The target was 5-hydroxyisourate hydrolase from Agaricomycetes.

Target sequence: MSKSPITCHVLDSSIGRPAEGVAIQLQFFEPAKAEGDPDLFTPFAKGVTNSDGRCLDLLLPHEAKEMLHPGLYKIIFRTKEYFDRSNRESFYPWVEITFDLKNPNEHYHIPLLISPFSFTTYRGS

Starting nanobody, numbered sequentially along the chain: QLQLVESGGGLVQAGGSMRLSCAASRNINTYLMGWHRQAPGKQRELVAKILGPFTDYADSVKGRFTISRDNTKNTVYLQMNSLKVEDTAVYYCAARDMLTKEEYWGQGTQVTVSS

All structures and outcomes described here were predicted computationally, and none has been tested by experiment.

## Mutant 1: D56S

D56S, in the nanobody's CDR2, left predicted binding essentially unchanged. Asp56 had only grazed target Glu66, which suggested there was little to lose, although the mutant could not be placed reliably on the target. The starting design remained the template, the best design so far and the basis of the next mutant.

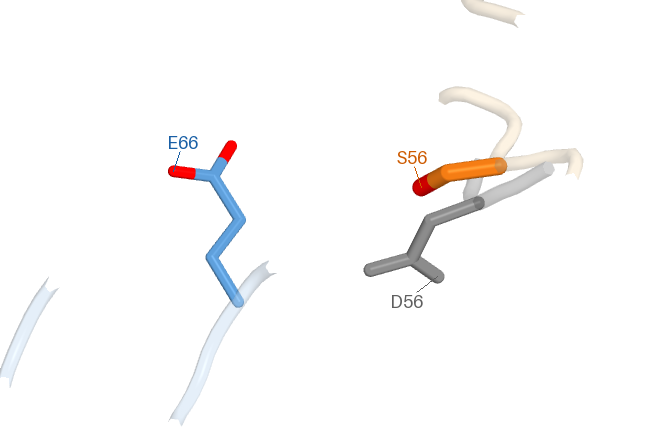
D56S near target Glu66, with the old side chain in gray, the new one in orange and the target in blue. Each close-up shows one of several predicted models, with close polar atoms joined by dashes; some don't hold up in repeat predictions, and the text doesn't count them.

## Mutant 2: K49M/F54L/R96Y/M98V

K49M/F54L/R96Y/M98V underperformed in silico. In the template, Lys49 formed a salt bridge with target Glu66, Phe54 lay against target Phe28 and His69, Arg96 brushed target Glu63, and Met98 met target Met67. Lost charge pairing and smaller hydrophobic side chains may both have mattered, but the mutant's binding mode was uncertain and no single mutation could be blamed.

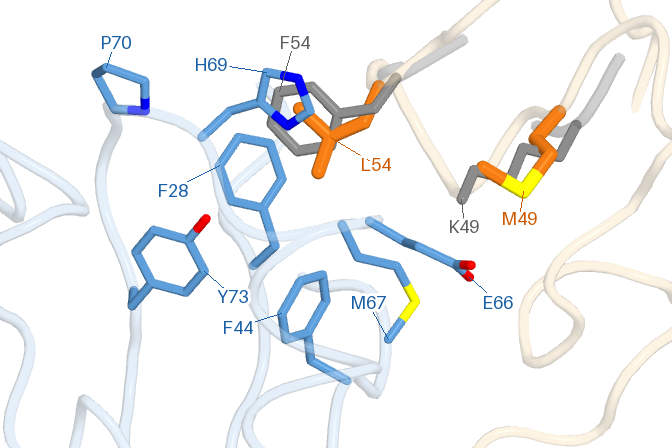
F54L and K49M, with target residues including Phe28, Glu66 and His69.

## Mutant 3: K101R

With K101R in CDR3, the modelled interface improved, and this mutant became the template. Arginine kept the lysine's salt bridge to target Glu63, rested against target Leu60 and Glu63, and hydrogen-bonded to the backbone of target Asp57. Its broad guanidinium group probably helped by serving several partners at once. Binder Met98 and Leu99 also gained contact with target Phe44.

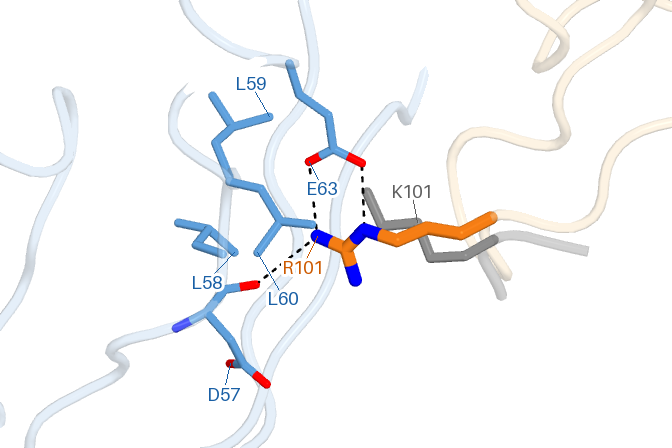
K101R beside target Asp57, Leu60 and Glu63.

## Mutant 4: R101F

R101F ranked far lower than the template. Phenylalanine could supply neither the charge for target Glu63 nor a hydrogen bond to the target backbone at Asp57. No dependable complex emerged, consistent with a site that needed polar recognition more than bulk.

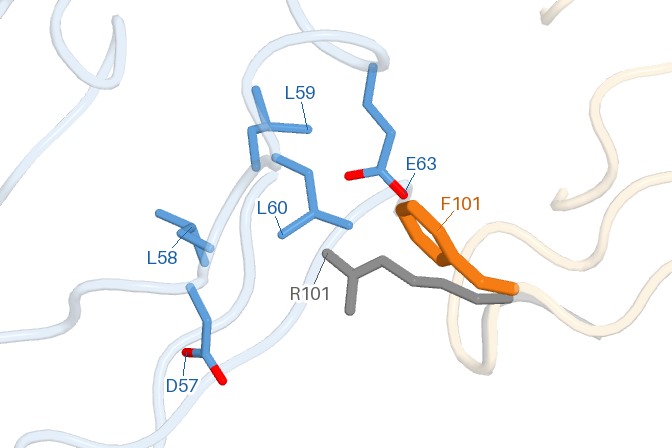
R101F laid onto the template's pose, near target Asp57, Leu60 and Glu63.

## Mutant 5: M98I

M98I reduced predicted binding. Isoleucine retained the methionine's contact with target Phe44 and added target Pro43, but neighbouring binder Leu99 lost its own contact with Phe44. The stiffer, β-branched side chain may have fitted at its neighbour's expense.

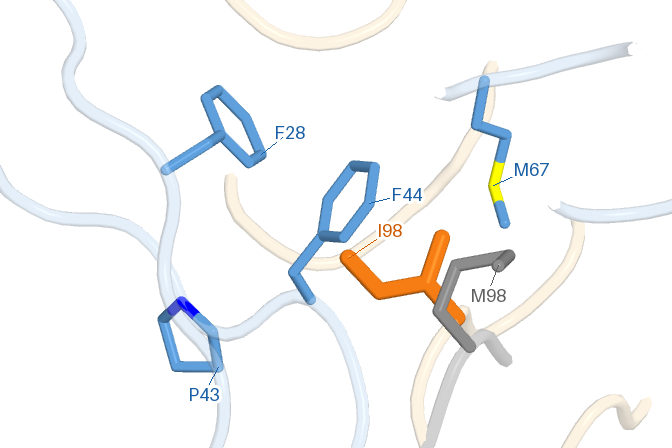
M98I among target Phe28, Pro43, Phe44 and Met67.

## Mutant 6: N29R/T30I/F54Y/T55P

N29R/T30I/F54Y/T55P outperformed the template in silico and replaced it. In CDR1, Asn29 had merely skimmed target Thr42, whereas Arg29 lay against it and formed a salt bridge with target Glu30. Binder position 30 stayed peripheral. In CDR2, Tyr54 kept contact with target His69 but not Phe28, and Pro55 lacked the threonine's faint contact with His69.

Binder Pro53 also parted from target Phe28, and binder Arg101 lost its backbone hydrogen bond. The new salt bridge plausibly offset these losses, though its contribution was not isolated.

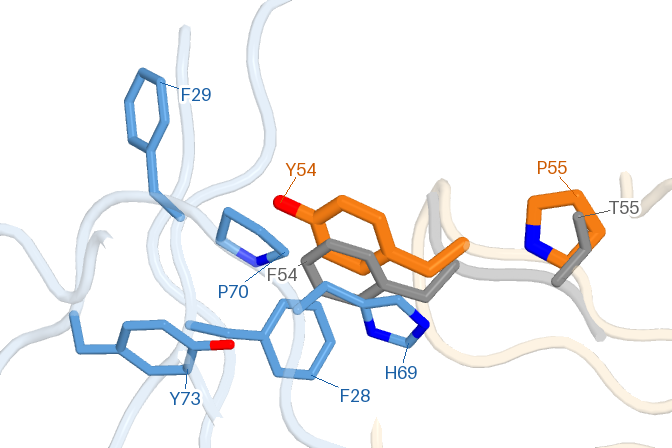
F54Y and T55P near target Phe28, Phe29 and His69.

## Mutant 7: I30S/Y54F

The double mutant I30S/Y54F ranked lower. Like the isoleucine, Ser30 grazed target Thr42, and it added a light touch on target Pro43. Phe54 met target His69 as the tyrosine had. Such similar contacts did not explain the decline.

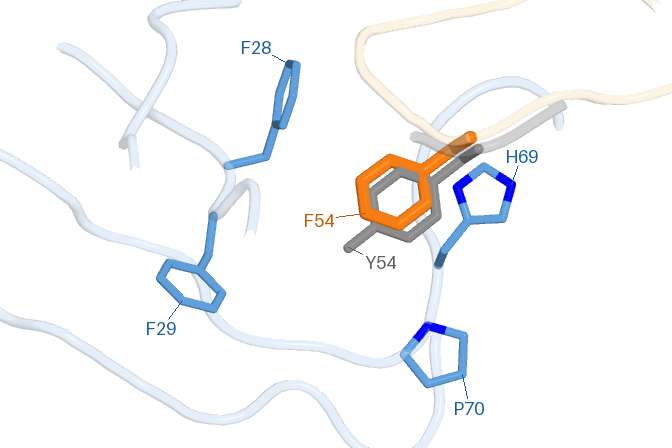
Y54F beside target Phe28, Phe29, His69 and Pro70.

## Mutant 8: R96L

R96L made no appreciable difference to the ranking, so the template kept Arg96. Its salt bridge with target Glu66 gave way to glancing contacts with target Glu66 and Met67. Binder Arg101 gained contact with Met67 and a hydrogen bond to the target backbone at Phe44, while binder Met98 and Leu99 lost target Met67 and Lys46, respectively. Gains and losses across CDR3 may have cancelled.

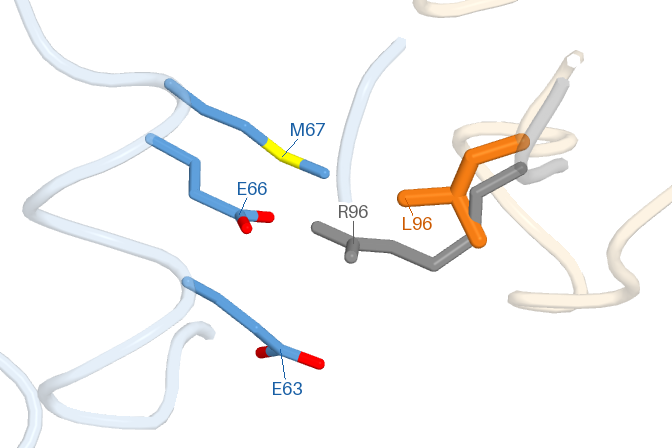
R96L near target Glu63, Glu66 and Met67.

## Mutant 9: L32N

The modelled interface deteriorated with L32N. Leu32 had lightly touched target Glu66, whereas asparagine found no lasting partner, and binder Arg96 switched its salt bridge from target Glu66 to Glu63. The leucine may have mattered as hydrophobic support for the surrounding loops.

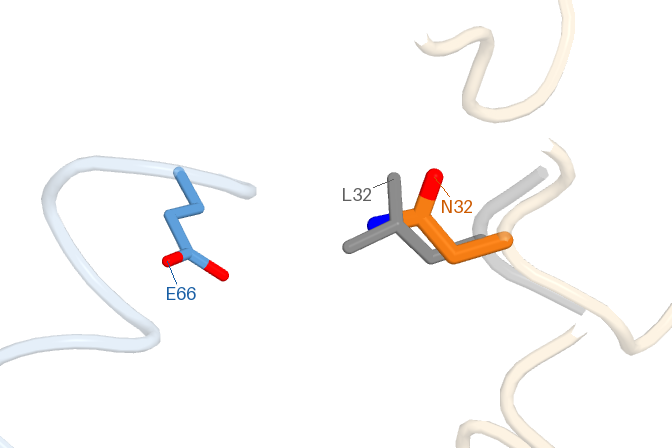
L32N near target Glu66.

## Mutant 10: L99V

L99V was expected to hurt binding. Leu99 spanned target Pro43, Phe44, Ala45 and Lys46, and valine kept these contacts except for Ala45. Hydrophobic character alone was apparently insufficient without the reach to cover this strand.

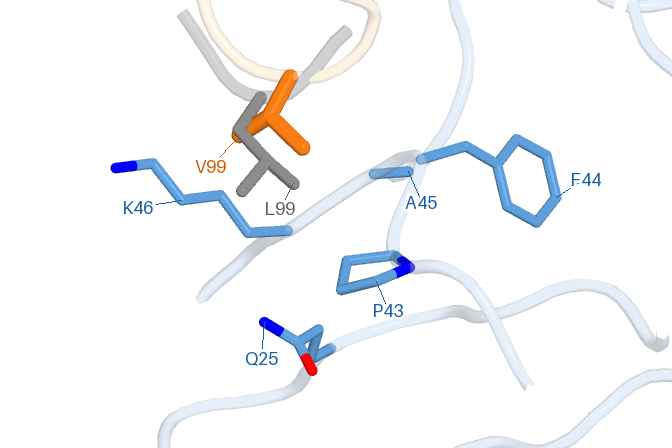
L99V against target Pro43, Phe44, Ala45 and Lys46.

## Mutant 11: L99K

Predicted binding was sharply reduced by L99K. The leucine's contacts along the target strand gave way to a complex too uncertain to interpret. A likely cause was the cost of bringing a positive charge onto a largely nonpolar patch beside target Lys46.

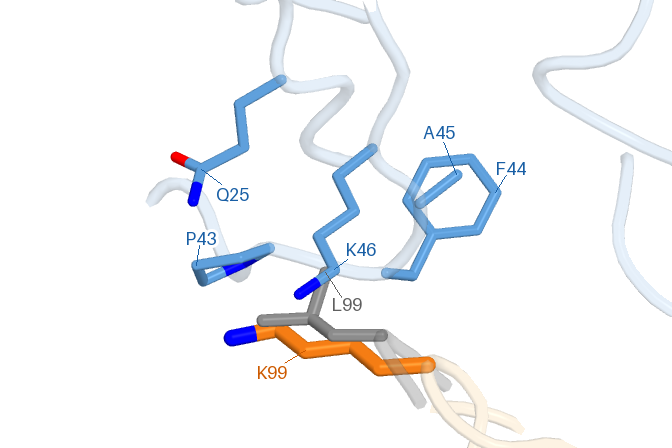
L99K with target Gln25 and Pro43 through Lys46.

## Mutant 12: R29F/I30V/Y54F/R96I

R29F/I30V/Y54F/R96I underperformed by a wide margin in silico. Phe29 lay against target Leu40 and Thr42 but forfeited the salt bridge to target Glu30, and Ile96 lost the one to target Glu66. Binder Val30 remained marginal, and Phe54 still met target His69. Since replacing Arg96 with leucine had been tolerated, loss of that bridge alone seemed an unlikely explanation.

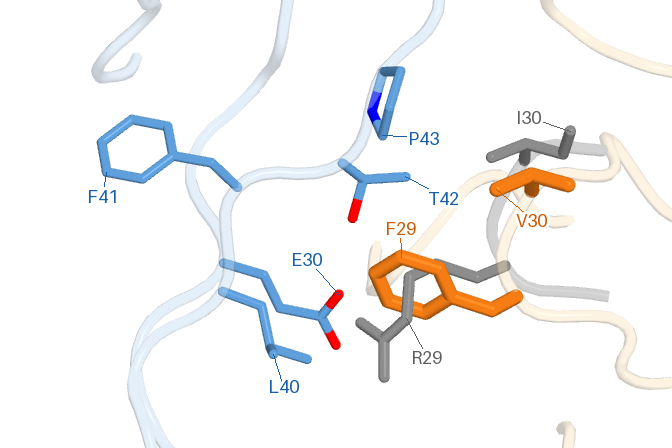
R29F and I30V near target Glu30, Leu40, Thr42 and Pro43.

## Mutant 13: Y54N/R96K

Y54N/R96K ranked below the template. Asn54 preserved contact with target His69, which gained a hydrogen bond from binder Asp56, and Lys96 paired with target Glu63 instead of Glu66. The missing aromatic ring, the redirected salt bridge or both could have been responsible.

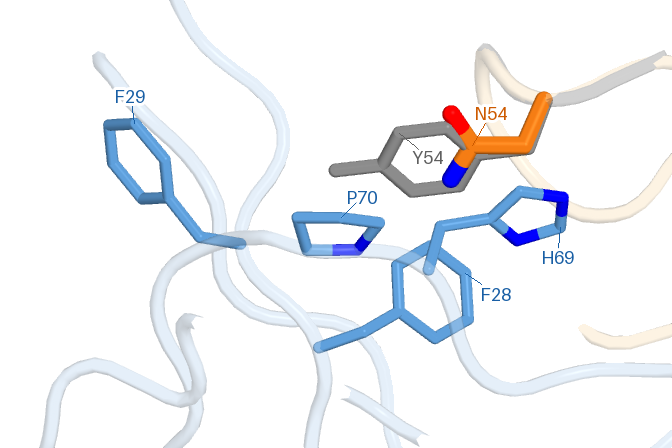
Y54N beside target Phe28, Phe29, His69 and Pro70.

## Mutant 14: T100E

T100E improved predicted binding and was carried into the template. Thr100 had made no persistent contact, whereas glutamate formed a salt bridge with target Lys46. The longer, acidic side chain appeared to exploit a charge at the edge of the patch already covered by binder Leu99.

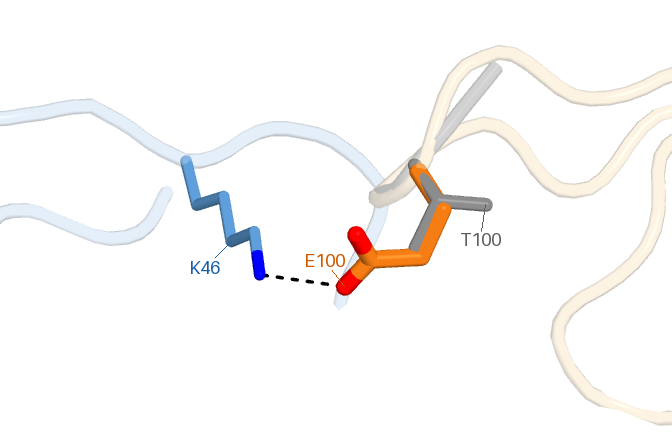
T100E and target Lys46.

## Mutant 15: G52N

With G52N, the modelled interface deteriorated. Asparagine retained the glycine's faint contacts with target Phe28 and Glu30 and just reached target Lys33. However, binder Pro53 lost contact with Glu30, and binder Tyr54 lost a hydrogen bond that the current template made to the target backbone at Phe29. Glycine's small size or backbone freedom probably helped seat this loop.

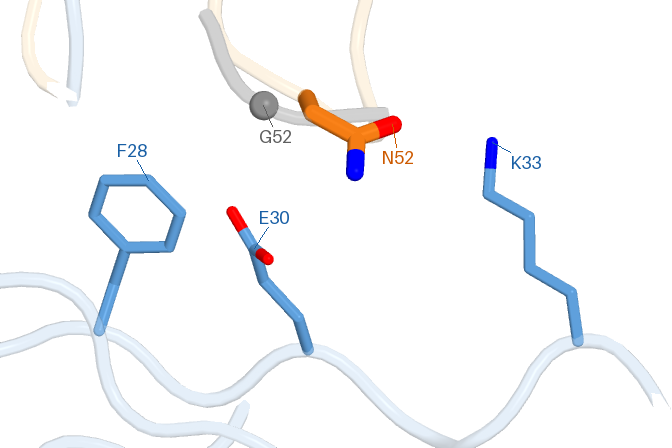
G52N near target Phe28, Glu30 and Lys33.

## Mutant 16: K49D

The charge reversal K49D was expected to hurt binding. In this template, Lys49 lay along target Glu66 and hydrogen-bonded to its backbone. The shorter aspartate scarcely reached Glu66 and may have been repelled by it. A new contact between binder Met98 and target Glu63 apparently did not compensate.

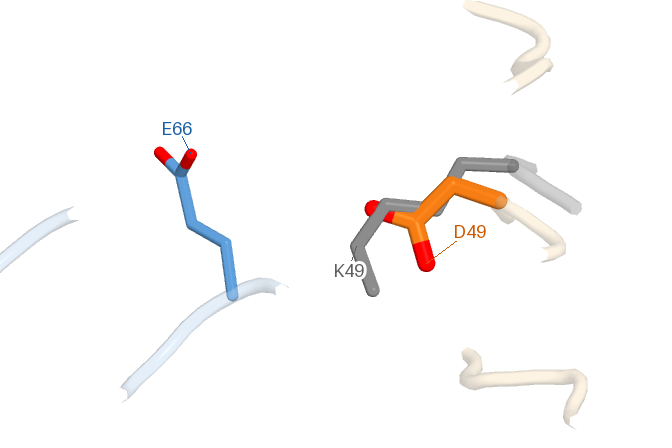
K49D and target Glu66.

## Mutant 17: I30S/Y31V

I30S/Y31V ranked higher and became the template. Neither Ile30 nor Tyr31 had been in steady contact with the target. Val31 was no different, but Ser30 hydrogen-bonded to the backbone of target Pro43. Elsewhere, binder Leu32 gained target Met67, binder Leu51 shifted from target Met67 to Phe44, binder Met98 exchanged target Phe44 for Glu63, and binder Lys49 sat less closely against target Glu66.

The hydrogen bond was an attractive explanation, but I30S had not formed it when paired with Y54F in an earlier template. Any benefit from serine therefore seemed to depend on context, and could not be separated from that of Y31V.

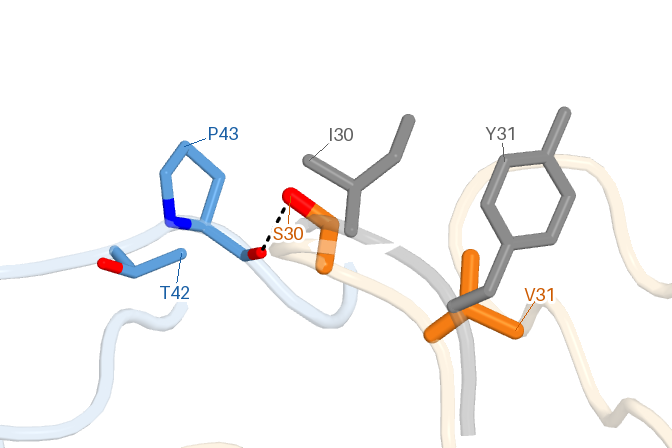
I30S and Y31V near target Thr42 and Pro43.

## The resulting design

Mutant 17 was the best design overall, ranking far higher than the start, with a confidently predicted interface. It carried N29R/T30S/Y31V/F54Y/T55P/T100E/K101R.

Final sequence: QLQLVESGGGLVQAGGSMRLSCAASRNIRSVLMGWHRQAPGKQRELVAKILGPYPDYADSVKGRFTISRDNTKNTVYLQMNSLKVEDTAVYYCAARDMLEREEYWGQGTQVTVSS

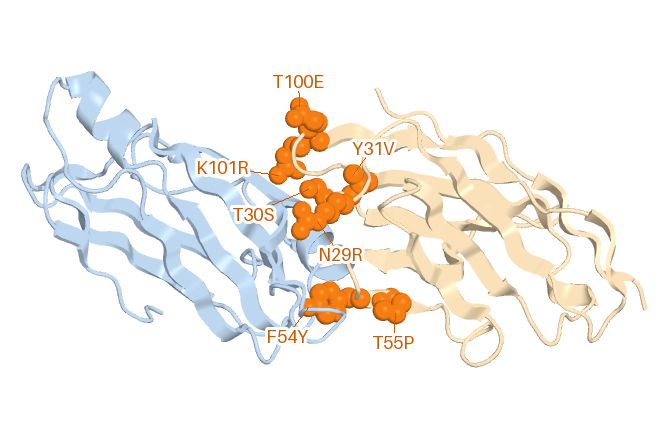
The final complex, with the target in pale blue, the binder in pale orange and side chains that differ from the start as orange spheres.

The predictions favored a hydrophobic centre bordered by complementary charges. At the centre, binder Leu99 covered target Pro43 through Lys46, binder Leu51 met target Phe28 and Phe44, and binder Leu32 and Met98 met target Met67. Around it, single mutations supported Arg101 for target Glu63 and the nearby backbone, Glu100 for target Lys46, and Lys49 for target Glu66. Binder Arg96 also paired with Glu66 but tolerated leucine. Support came only from combined mutations for Arg29 opposite target Glu30, Ser30 at the backbone of target Pro43, and Tyr54 against target His69.

In the binder, the predictions disfavored β-branched replacements at 98 and 99, asparagine in place of Leu32 or Gly52, and aspartate at 49. Among single mutations, the heaviest predicted penalties came from mismatched chemistry: a positive charge in place of the leucine at 99, or a nonpolar ring in place of the arginine at 101.